# Fitting a nanobody to the helices of YmcA

How can a binder grip helices on which greasy side chains lie among charged and polar ones? It has to cover the first kind without leaving the second short of water or partners. That is the problem posed by this site on YmcA, a cell fate regulator from Vagococcus. All structures and outcomes here are computed predictions, not experimental measurements.

Target sequence: MEQTVEAALQDLLAELAENPIIIAYKAIEDQAKNHPKLLEIAEAIKHEQKQAVKFAHYGKPIAEREAIKKADVLMKEFEEHPLVVTYRQRLIEANDLLQYVTNLVEKEVNIQLALKFENALNLQDKEN

Starting nanobody: EVQLVESGGGLVQAGGSLRLSCVASGITFLTDFMAWYRQPPGNERDWVATIEGSSTFYADSVKGRFTVSRDNAKNTLYLQMNSLEPEDTATYYCWDLGYVIWGQGTLVTVSS

A model of the two together, with the target as the first chain:
Amino acid sequence: MEQTVEAALQDLLAELAENPIIIAYKAIEDQAKNHPKLLEIAEAIKHEQKQAVKFAHYGKPIAEREAIKKADVLMKEFEEHPLVVTYRQRLIEANDLLQYVTNLVEKEVNIQLALKFENALNLQDKEN
Amino acid sequence: EVQLVESGGGLVQAGGSLRLSCVASGITFLTDFMAWYRQPPGNERDWVATIEGSSTFYADSVKGRFTVSRDNAKNTLYLQMNSLEPEDTATYYCWDLGYVIWGQGTLVTVSS
Repeated sequence: MEQTVEAALQDLLAELAENPIIIAYKAIEDQAKNHPKLLEIAEAIKHEQKQAVKFAHYGKPIAEREAIKKADVLMKEFEEHPLVVTYRQRLIEANDLLQYVTNLVEKEVNIQLALKFENALNLQDKEN
Repeated sequence: EVQLVESGGGLVQAGGSLRLSCVASGITFLTDFMAWYRQPPGNERDWVATIEGSSTFYADSVKGRFTVSRDNAKNTLYLQMNSLEPEDTATYYCWDLGYVIWGQGTLVTVSS
């Protein structure tokens, strides 16, 4: 019984891993997480917030406020970066697919088998 | 749909306390680098507090009164606000760097 459930789970995970929506999300996630400019902006945001704490400690409220404003500008630059915009679109699509699959699993095991065949058929059409 | 959902805001008298919560909707887990921001009426969004792993940083205006924390088991970010002042009146937002998403905000009103 438990080995049969485990086998079905592994089949589902394999089907999800080959789904074009999941593939597109993982590809953009890897690009975003390894993108040198995005990494620089993320570190700069953290740096400016730590500078604000430092300036507050030394009684420099104008410098503190300026550091916070620099972090805010960097956050906007990060959020508006084309790769980040695409990443968020793919994340939404992936999350919607996984919520859909989760809802179906809660209902019936037989529906999983039908969904698995449908996803496999869609992948075959896309590869032609 | 993927978004951060803040809750716990409301009307409180000066000197009071509130605890704000932030959870991610759907299957998304909160990441290591998160922050609280606030937007007072008619003003720009201001940084309040940051948590990165176990480290916390606070804007000077809230230091000693506000505490940011997380409960990974509940996938929830918290902001404990004590000794509230009318100047703390704002819409409070949580933010997650890893997913680059903002919440929709929760209104905190502190009456004098």

Numbering is sequential along each chain, with no antibody scheme. Every swap is in the binder, and each mutant is compared with the working design, the best so far.

## Y99W

What does a larger ring at CDR3 position 99 do? Y99W is predicted to strengthen binding and becomes the working design. Tyrosine touches the target's Tyr87 and Leu91, while tryptophan keeps only Leu91, perhaps covering it better. The binder's Asp46 also gains a salt bridge to the target's Arg65.

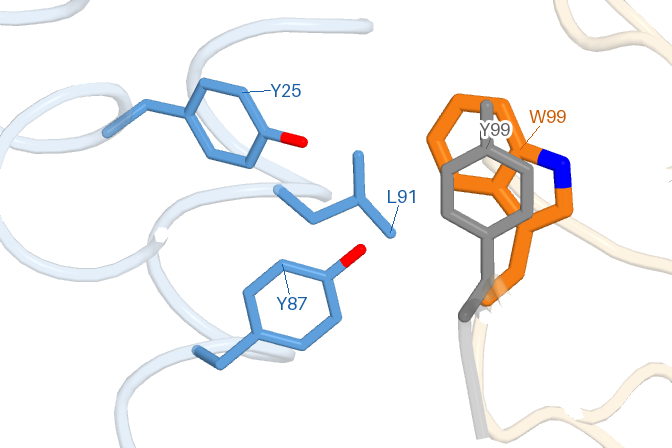
Y99W near the target's Tyr25, Tyr87 and Leu91, with the old side chain gray, the new one orange and target residues blue. Throughout, dashed lines are the polar contacts of just the one model drawn; the text counts only contacts that most of the models share.

## F33L/F57Y

How does F33L/F57Y, in CDR1 and CDR2, fare? Predicted affinity is lower. The two positions still rest against the target's Lys46 and Lys50, respectively, but the Arg65 salt bridge goes. Leucine may cover a lysine's carbon chain less well than a ring does, though either swap could be responsible.

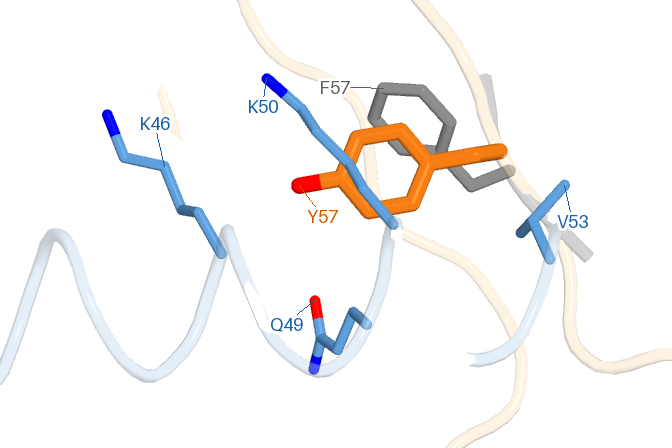
F57Y beside the target's Lys46, Gln49, Lys50 and Val53.

## G26Q

What if CDR1's Gly26 becomes glutamine? G26Q underperforms in silico. The new side chain only grazes the target's Asn95 and Gln99, and the binder's Ile27 stops packing against Asn95. Glycine's backbone freedom may help seat this loop.

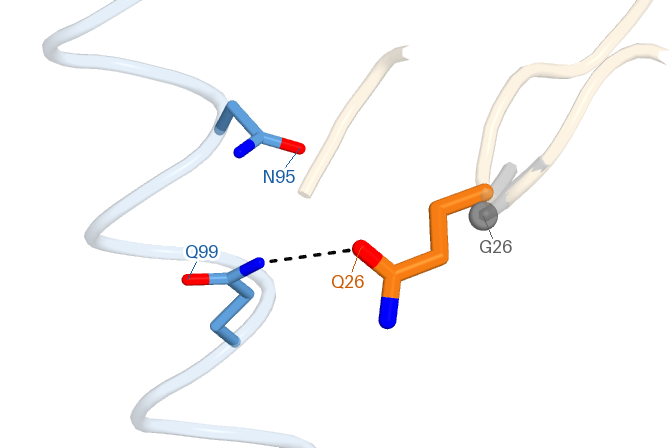
G26Q near the target's Asn95 and Gln99, with the old binder overlaid on the new pose.

## I27N/E52Q

What happens with amides at CDR1 position 27 and CDR2 position 52? I27N/E52Q is predicted to be very harmful, leaving no reliable binding arrangement. Ile27 had lain against the target's Asn95 and Leu98, and Glu52 had paired with its Lys46 and Lys50. Losing the hydrophobic contact, the charge or both could explain this.

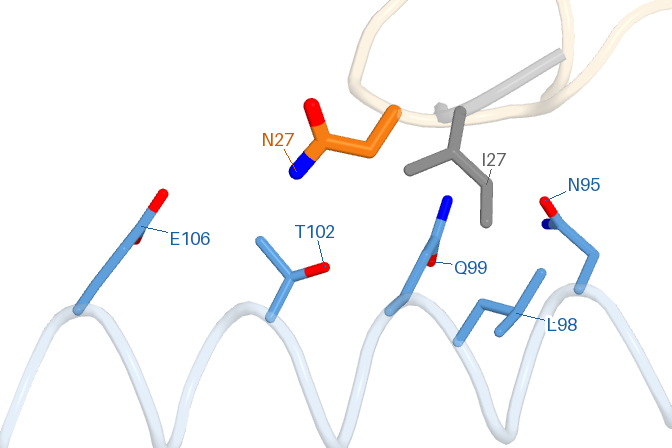
I27N near the target's Asn95, Leu98, Gln99 and Thr102.

## L97F

How does a ring compare with leucine at CDR3 position 97? L97F outperforms in silico and is carried forward. Leucine touches the target's Phe78, whereas phenylalanine reaches its Ile45. The broader side chain plausibly fits this greasy patch better, although contacts also rearrange around the binder's N-terminus.

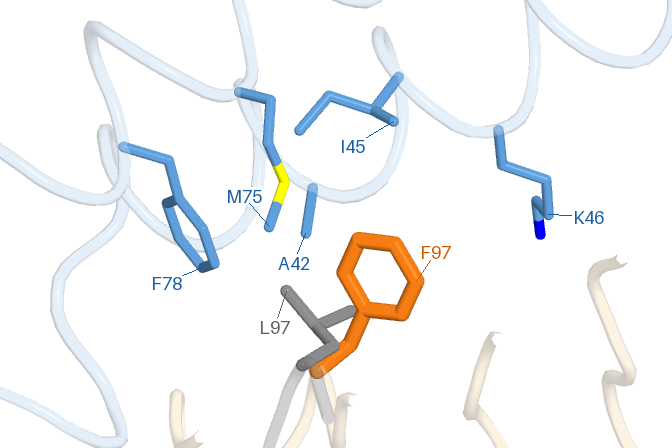
L97F among the target's Ala42, Ile45, Met75 and Phe78.

## I27T

What about threonine for CDR1's Ile27? I27T scores below the working design. Isoleucine packs against the target's Tyr25, Leu91 and Leu98, with a backbone hydrogen bond to Asn95. Threonine makes no lasting contact, probably because it is too short and polar for that surface.

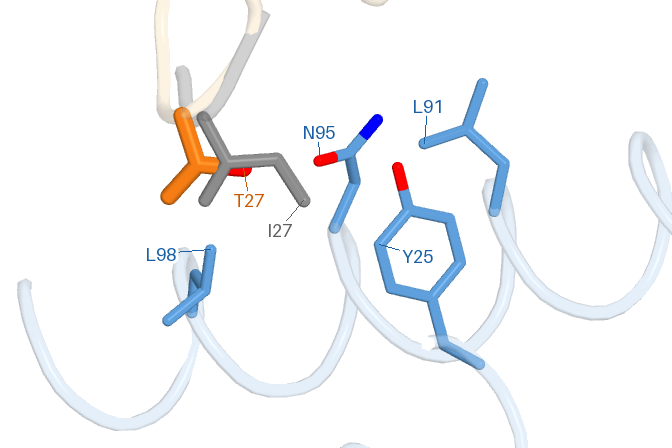
I27T near the target's Tyr25, Leu91, Asn95 and Leu98.

## V100P

What does proline do at CDR3 position 100? V100P is predicted to be harmless but no improvement, so valine stays. Proline keeps the contact with the target's Val84, trades Phe78 for Tyr87 and gives up a backbone hydrogen bond to Arg88. Its nonpolar ring seems an adequate substitute.

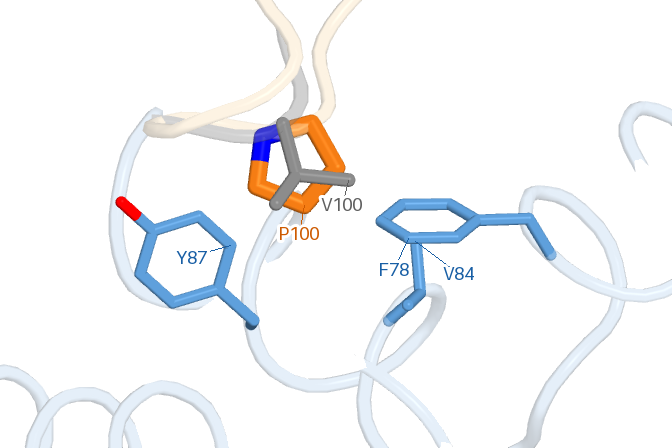
V100P beside the target's Phe78, Val84 and Tyr87.

## F57Y/F97L/G98D/W99Y

What follows when F57Y in CDR2 joins F97L/G98D/W99Y in CDR3? The mutant scores far below the working design and cannot be placed with confidence. It reverses both earlier gains, removing the rings that met the target's Ile45 and Leu91. It also adds a charge to CDR3 and a hydroxyl near the target's Lys50, so no single cause stands out.

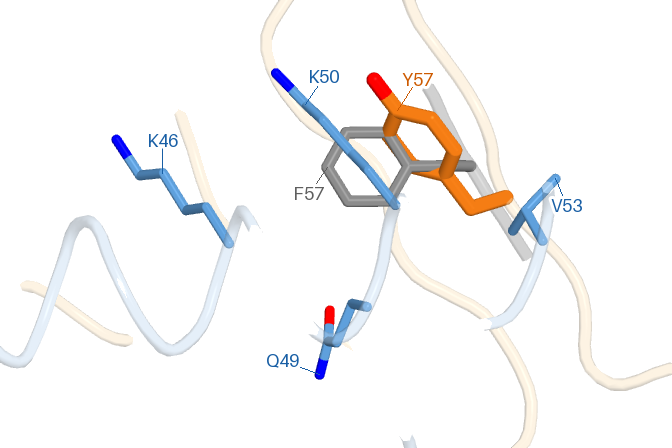
F57Y near the target's Lys46, Gln49, Lys50 and Val53.

## T28I/F33W

How do two bulkier CDR1 residues fare? T28I/F33W is predicted to be helpful and becomes the working design. Trp33 keeps the contact with the target's Lys46 and extends to Ala42, while Ile28, like threonine before it, makes no steady contact. The wider ring is a plausible cause, but neither swap is tested alone.

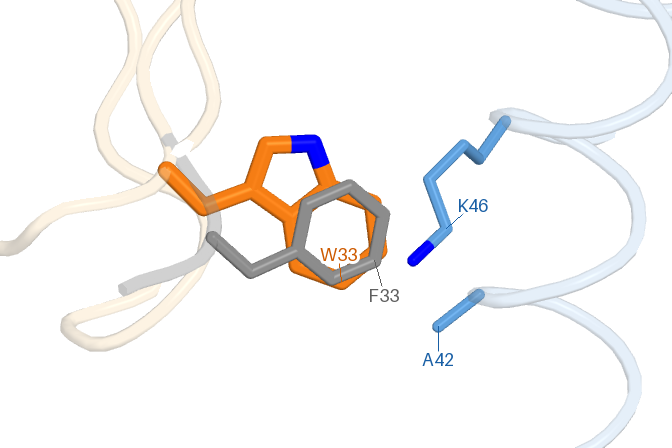
F33W against the target's Ala42 and Lys46.

## G26R/F57A/W95L/F97W

What comes of G26R/F57A/W95L/F97W, which touches all three loops? Predicted affinity is much lower, and no dependable complex emerges. The binder loses the ring against the target's Lys50 and its CDR1 glycine. Trp95 and Phe97, which together covered the target's Ile45, Met75 and Phe78, both change size, possibly spoiling a close fit.

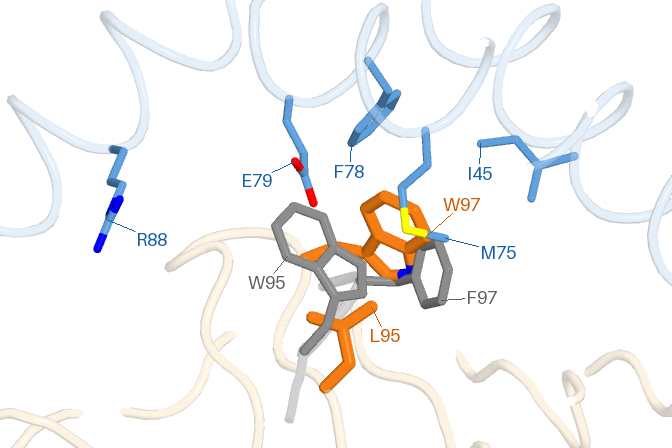
F97W and W95L near the target's Ile45, Met75, Phe78 and Glu79.

## T31S

Does the methyl group of CDR1's Thr31 matter? T31S is predicted to be neutral and is not kept. Neither residue holds on to the target, which probably explains the tolerance.

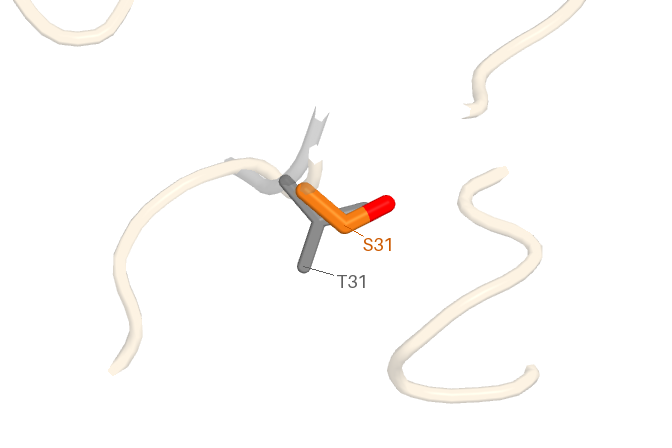
T31S, with no target residue close enough to be drawn.

## T50A

What if CDR2's Thr50 becomes alanine? T50A is predicted to weaken binding greatly, and the binder's placement becomes uncertain. Threonine hydrogen-bonds to the target's Gln49, which alanine's side chain cannot do. As this is the only swap, that polar pairing looks important.

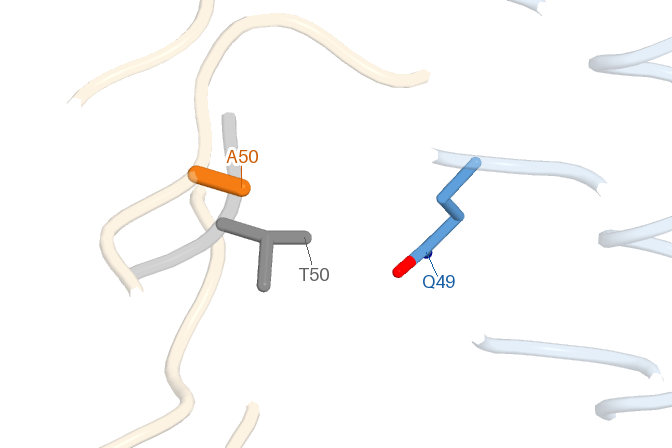
T50A beside the target's Gln49.

## F29S/L30S/F57I/A59G

What results from F29S/L30S in CDR1 with F57I/A59G in CDR2? The mutant scores above the working design and replaces it. Phenylalanine at 57 touched only the target's Lys50, but isoleucine also meets Gln49 and Val53. Positions 29, 30 and 59 have little or no contact before or after, yet the binder's Ile28 now reaches the target's Tyr25 and Ala94. The serines may let CDR1 settle differently, though the credit cannot be divided.

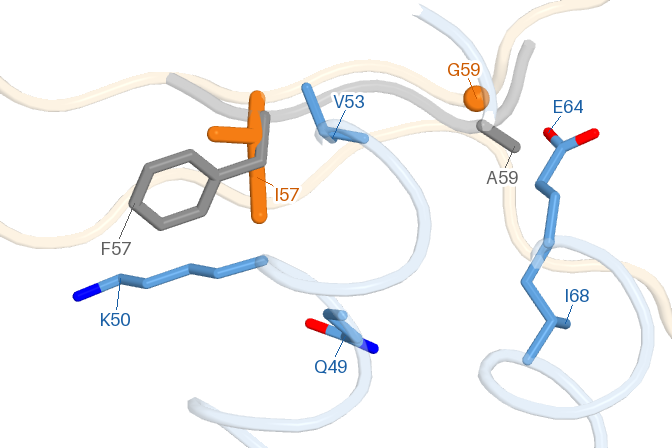
F57I and A59G near the target's Gln49, Lys50, Val53, Glu64 and Ile68.

## G26R/W33Y

How does CDR1 respond to G26R/W33Y? This mutant badly underperforms in silico. The binder shifts, and tyrosine only brushes the target's Ala42 and Lys46, where tryptophan had packed. Arginine, like glycine, scarcely reaches the target's Asn95. The smaller ring, the lost flexibility or both may be responsible.

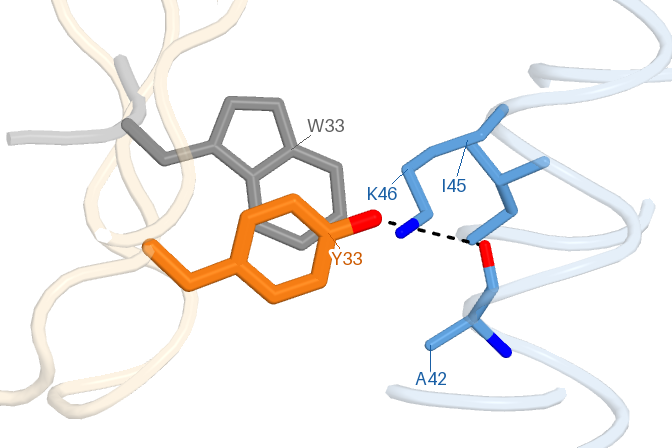
W33Y near the target's Ala42, Ile45 and Lys46.

## I57Y/V100D

What about I57Y in CDR2 with V100D in CDR3? The pair is predicted to be very harmful, with no convincing fit. Val100 sat against the target's Phe78, Glu79 and Val84, where aspartate would face greasy surfaces and a like charge. Tyrosine also replaces the isoleucine that met the target's Val53, which may contribute.

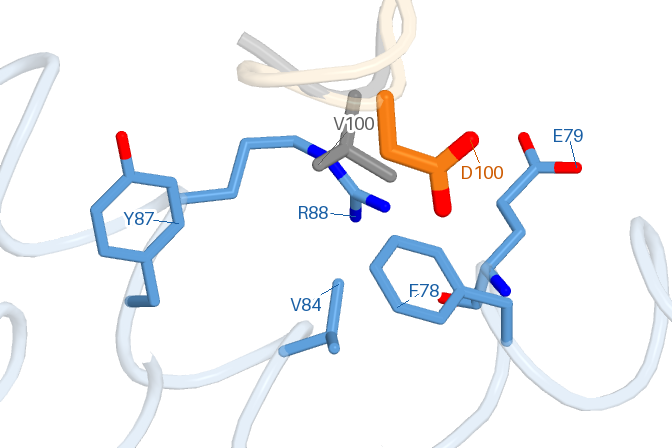
V100D near the target's Phe78, Glu79, Val84 and Arg88, with the mutant overlaid on the earlier design's pose.

## I28T

What happens if CDR1 position 28 returns to threonine? Predicted affinity is far lower with I28T. Ile28 now nestles among the target's Tyr25, Leu91, Ala94, Asn95 and Leu98, and threonine holds none of them. A side chain that made no steady contact on arrival has apparently become an anchor as its loop changed.

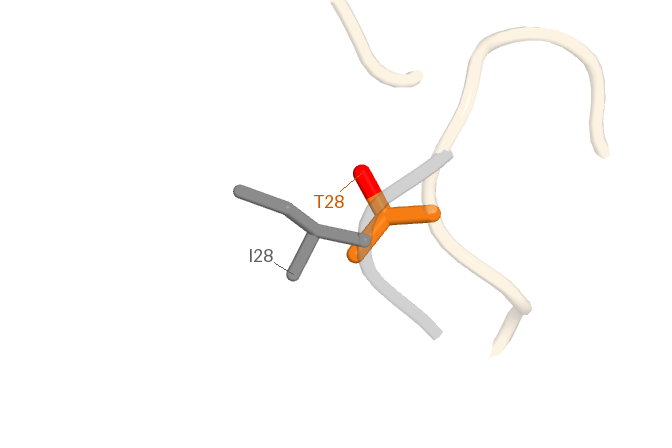
I28T, with the old binder overlaid on the new pose and no target residue close enough to be drawn.

## F97L/V100T

How does F97L/V100T fare in CDR3? It is predicted to weaken binding sharply, leaving no trustworthy complex. Leucine removes the ring that touched the target's Ile45 and Met75, while threonine puts a hydroxyl where valine met Phe78 and Val84. Both plausibly erode hydrophobic packing, in unknown shares.

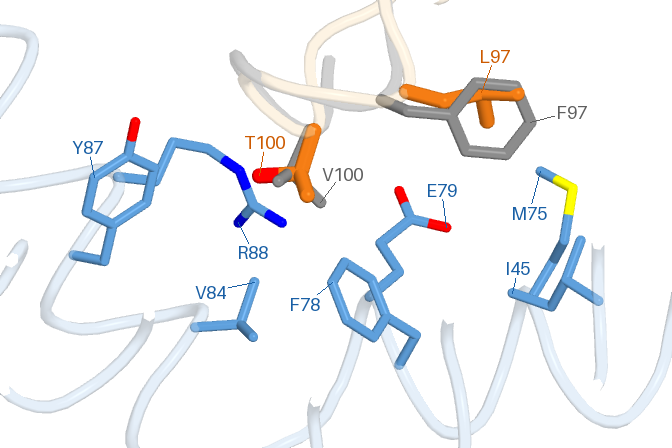
V100T and F97L near the target's Ile45, Met75, Phe78 and Val84, with the mutant overlaid on the earlier design's pose.

## What this target wants

The best design carries T28I/F29S/L30S/F33W/F57I/A59G/L97F/Y99W. It scores far above the start in silico, with a confidently modelled interface.

Final nanobody: EVQLVESGGGLVQAGGSLRLSCVASGIISSTDWMAWYRQPPGNERDWVATIEGSSTIYGDSVKGRFTVSRDNAKNTLYLQMNSLEPEDTATYYCWDFGWVIWGQGTLVTVSS

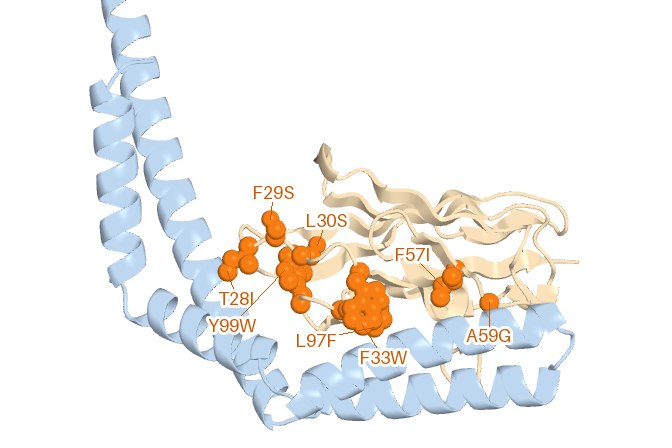
The final complex, with the target pale blue, the binder pale orange and side chains that differ from the start as orange spheres.

The predictions favor hydrophobic cover on two patches. Around the target's Leu91 and Leu98, they favor the binder's Ile27, Ile28 and Trp99. Across the target's Ile45, Met75, Phe78 and Val84, they favor Phe97 beside the retained Trp95, with a compact nonpolar residue at 100. The binder's Trp33 and Ile57 also appear suited to the surface from the target's Ala42 to Val53, though each arrived with other swaps.

Among polar contacts, the best supported is the binder's Thr50 with the target's Gln49. The salt bridge from the binder's Glu52 to the target's Lys46 persists, but is never tested alone.

The predictions argue against threonine at binder positions 27 and 28, alanine at 50 and replacing Gly26. Tyrosine at 57 and aspartate or threonine at 100 are also suspect, although they appear only in combinations.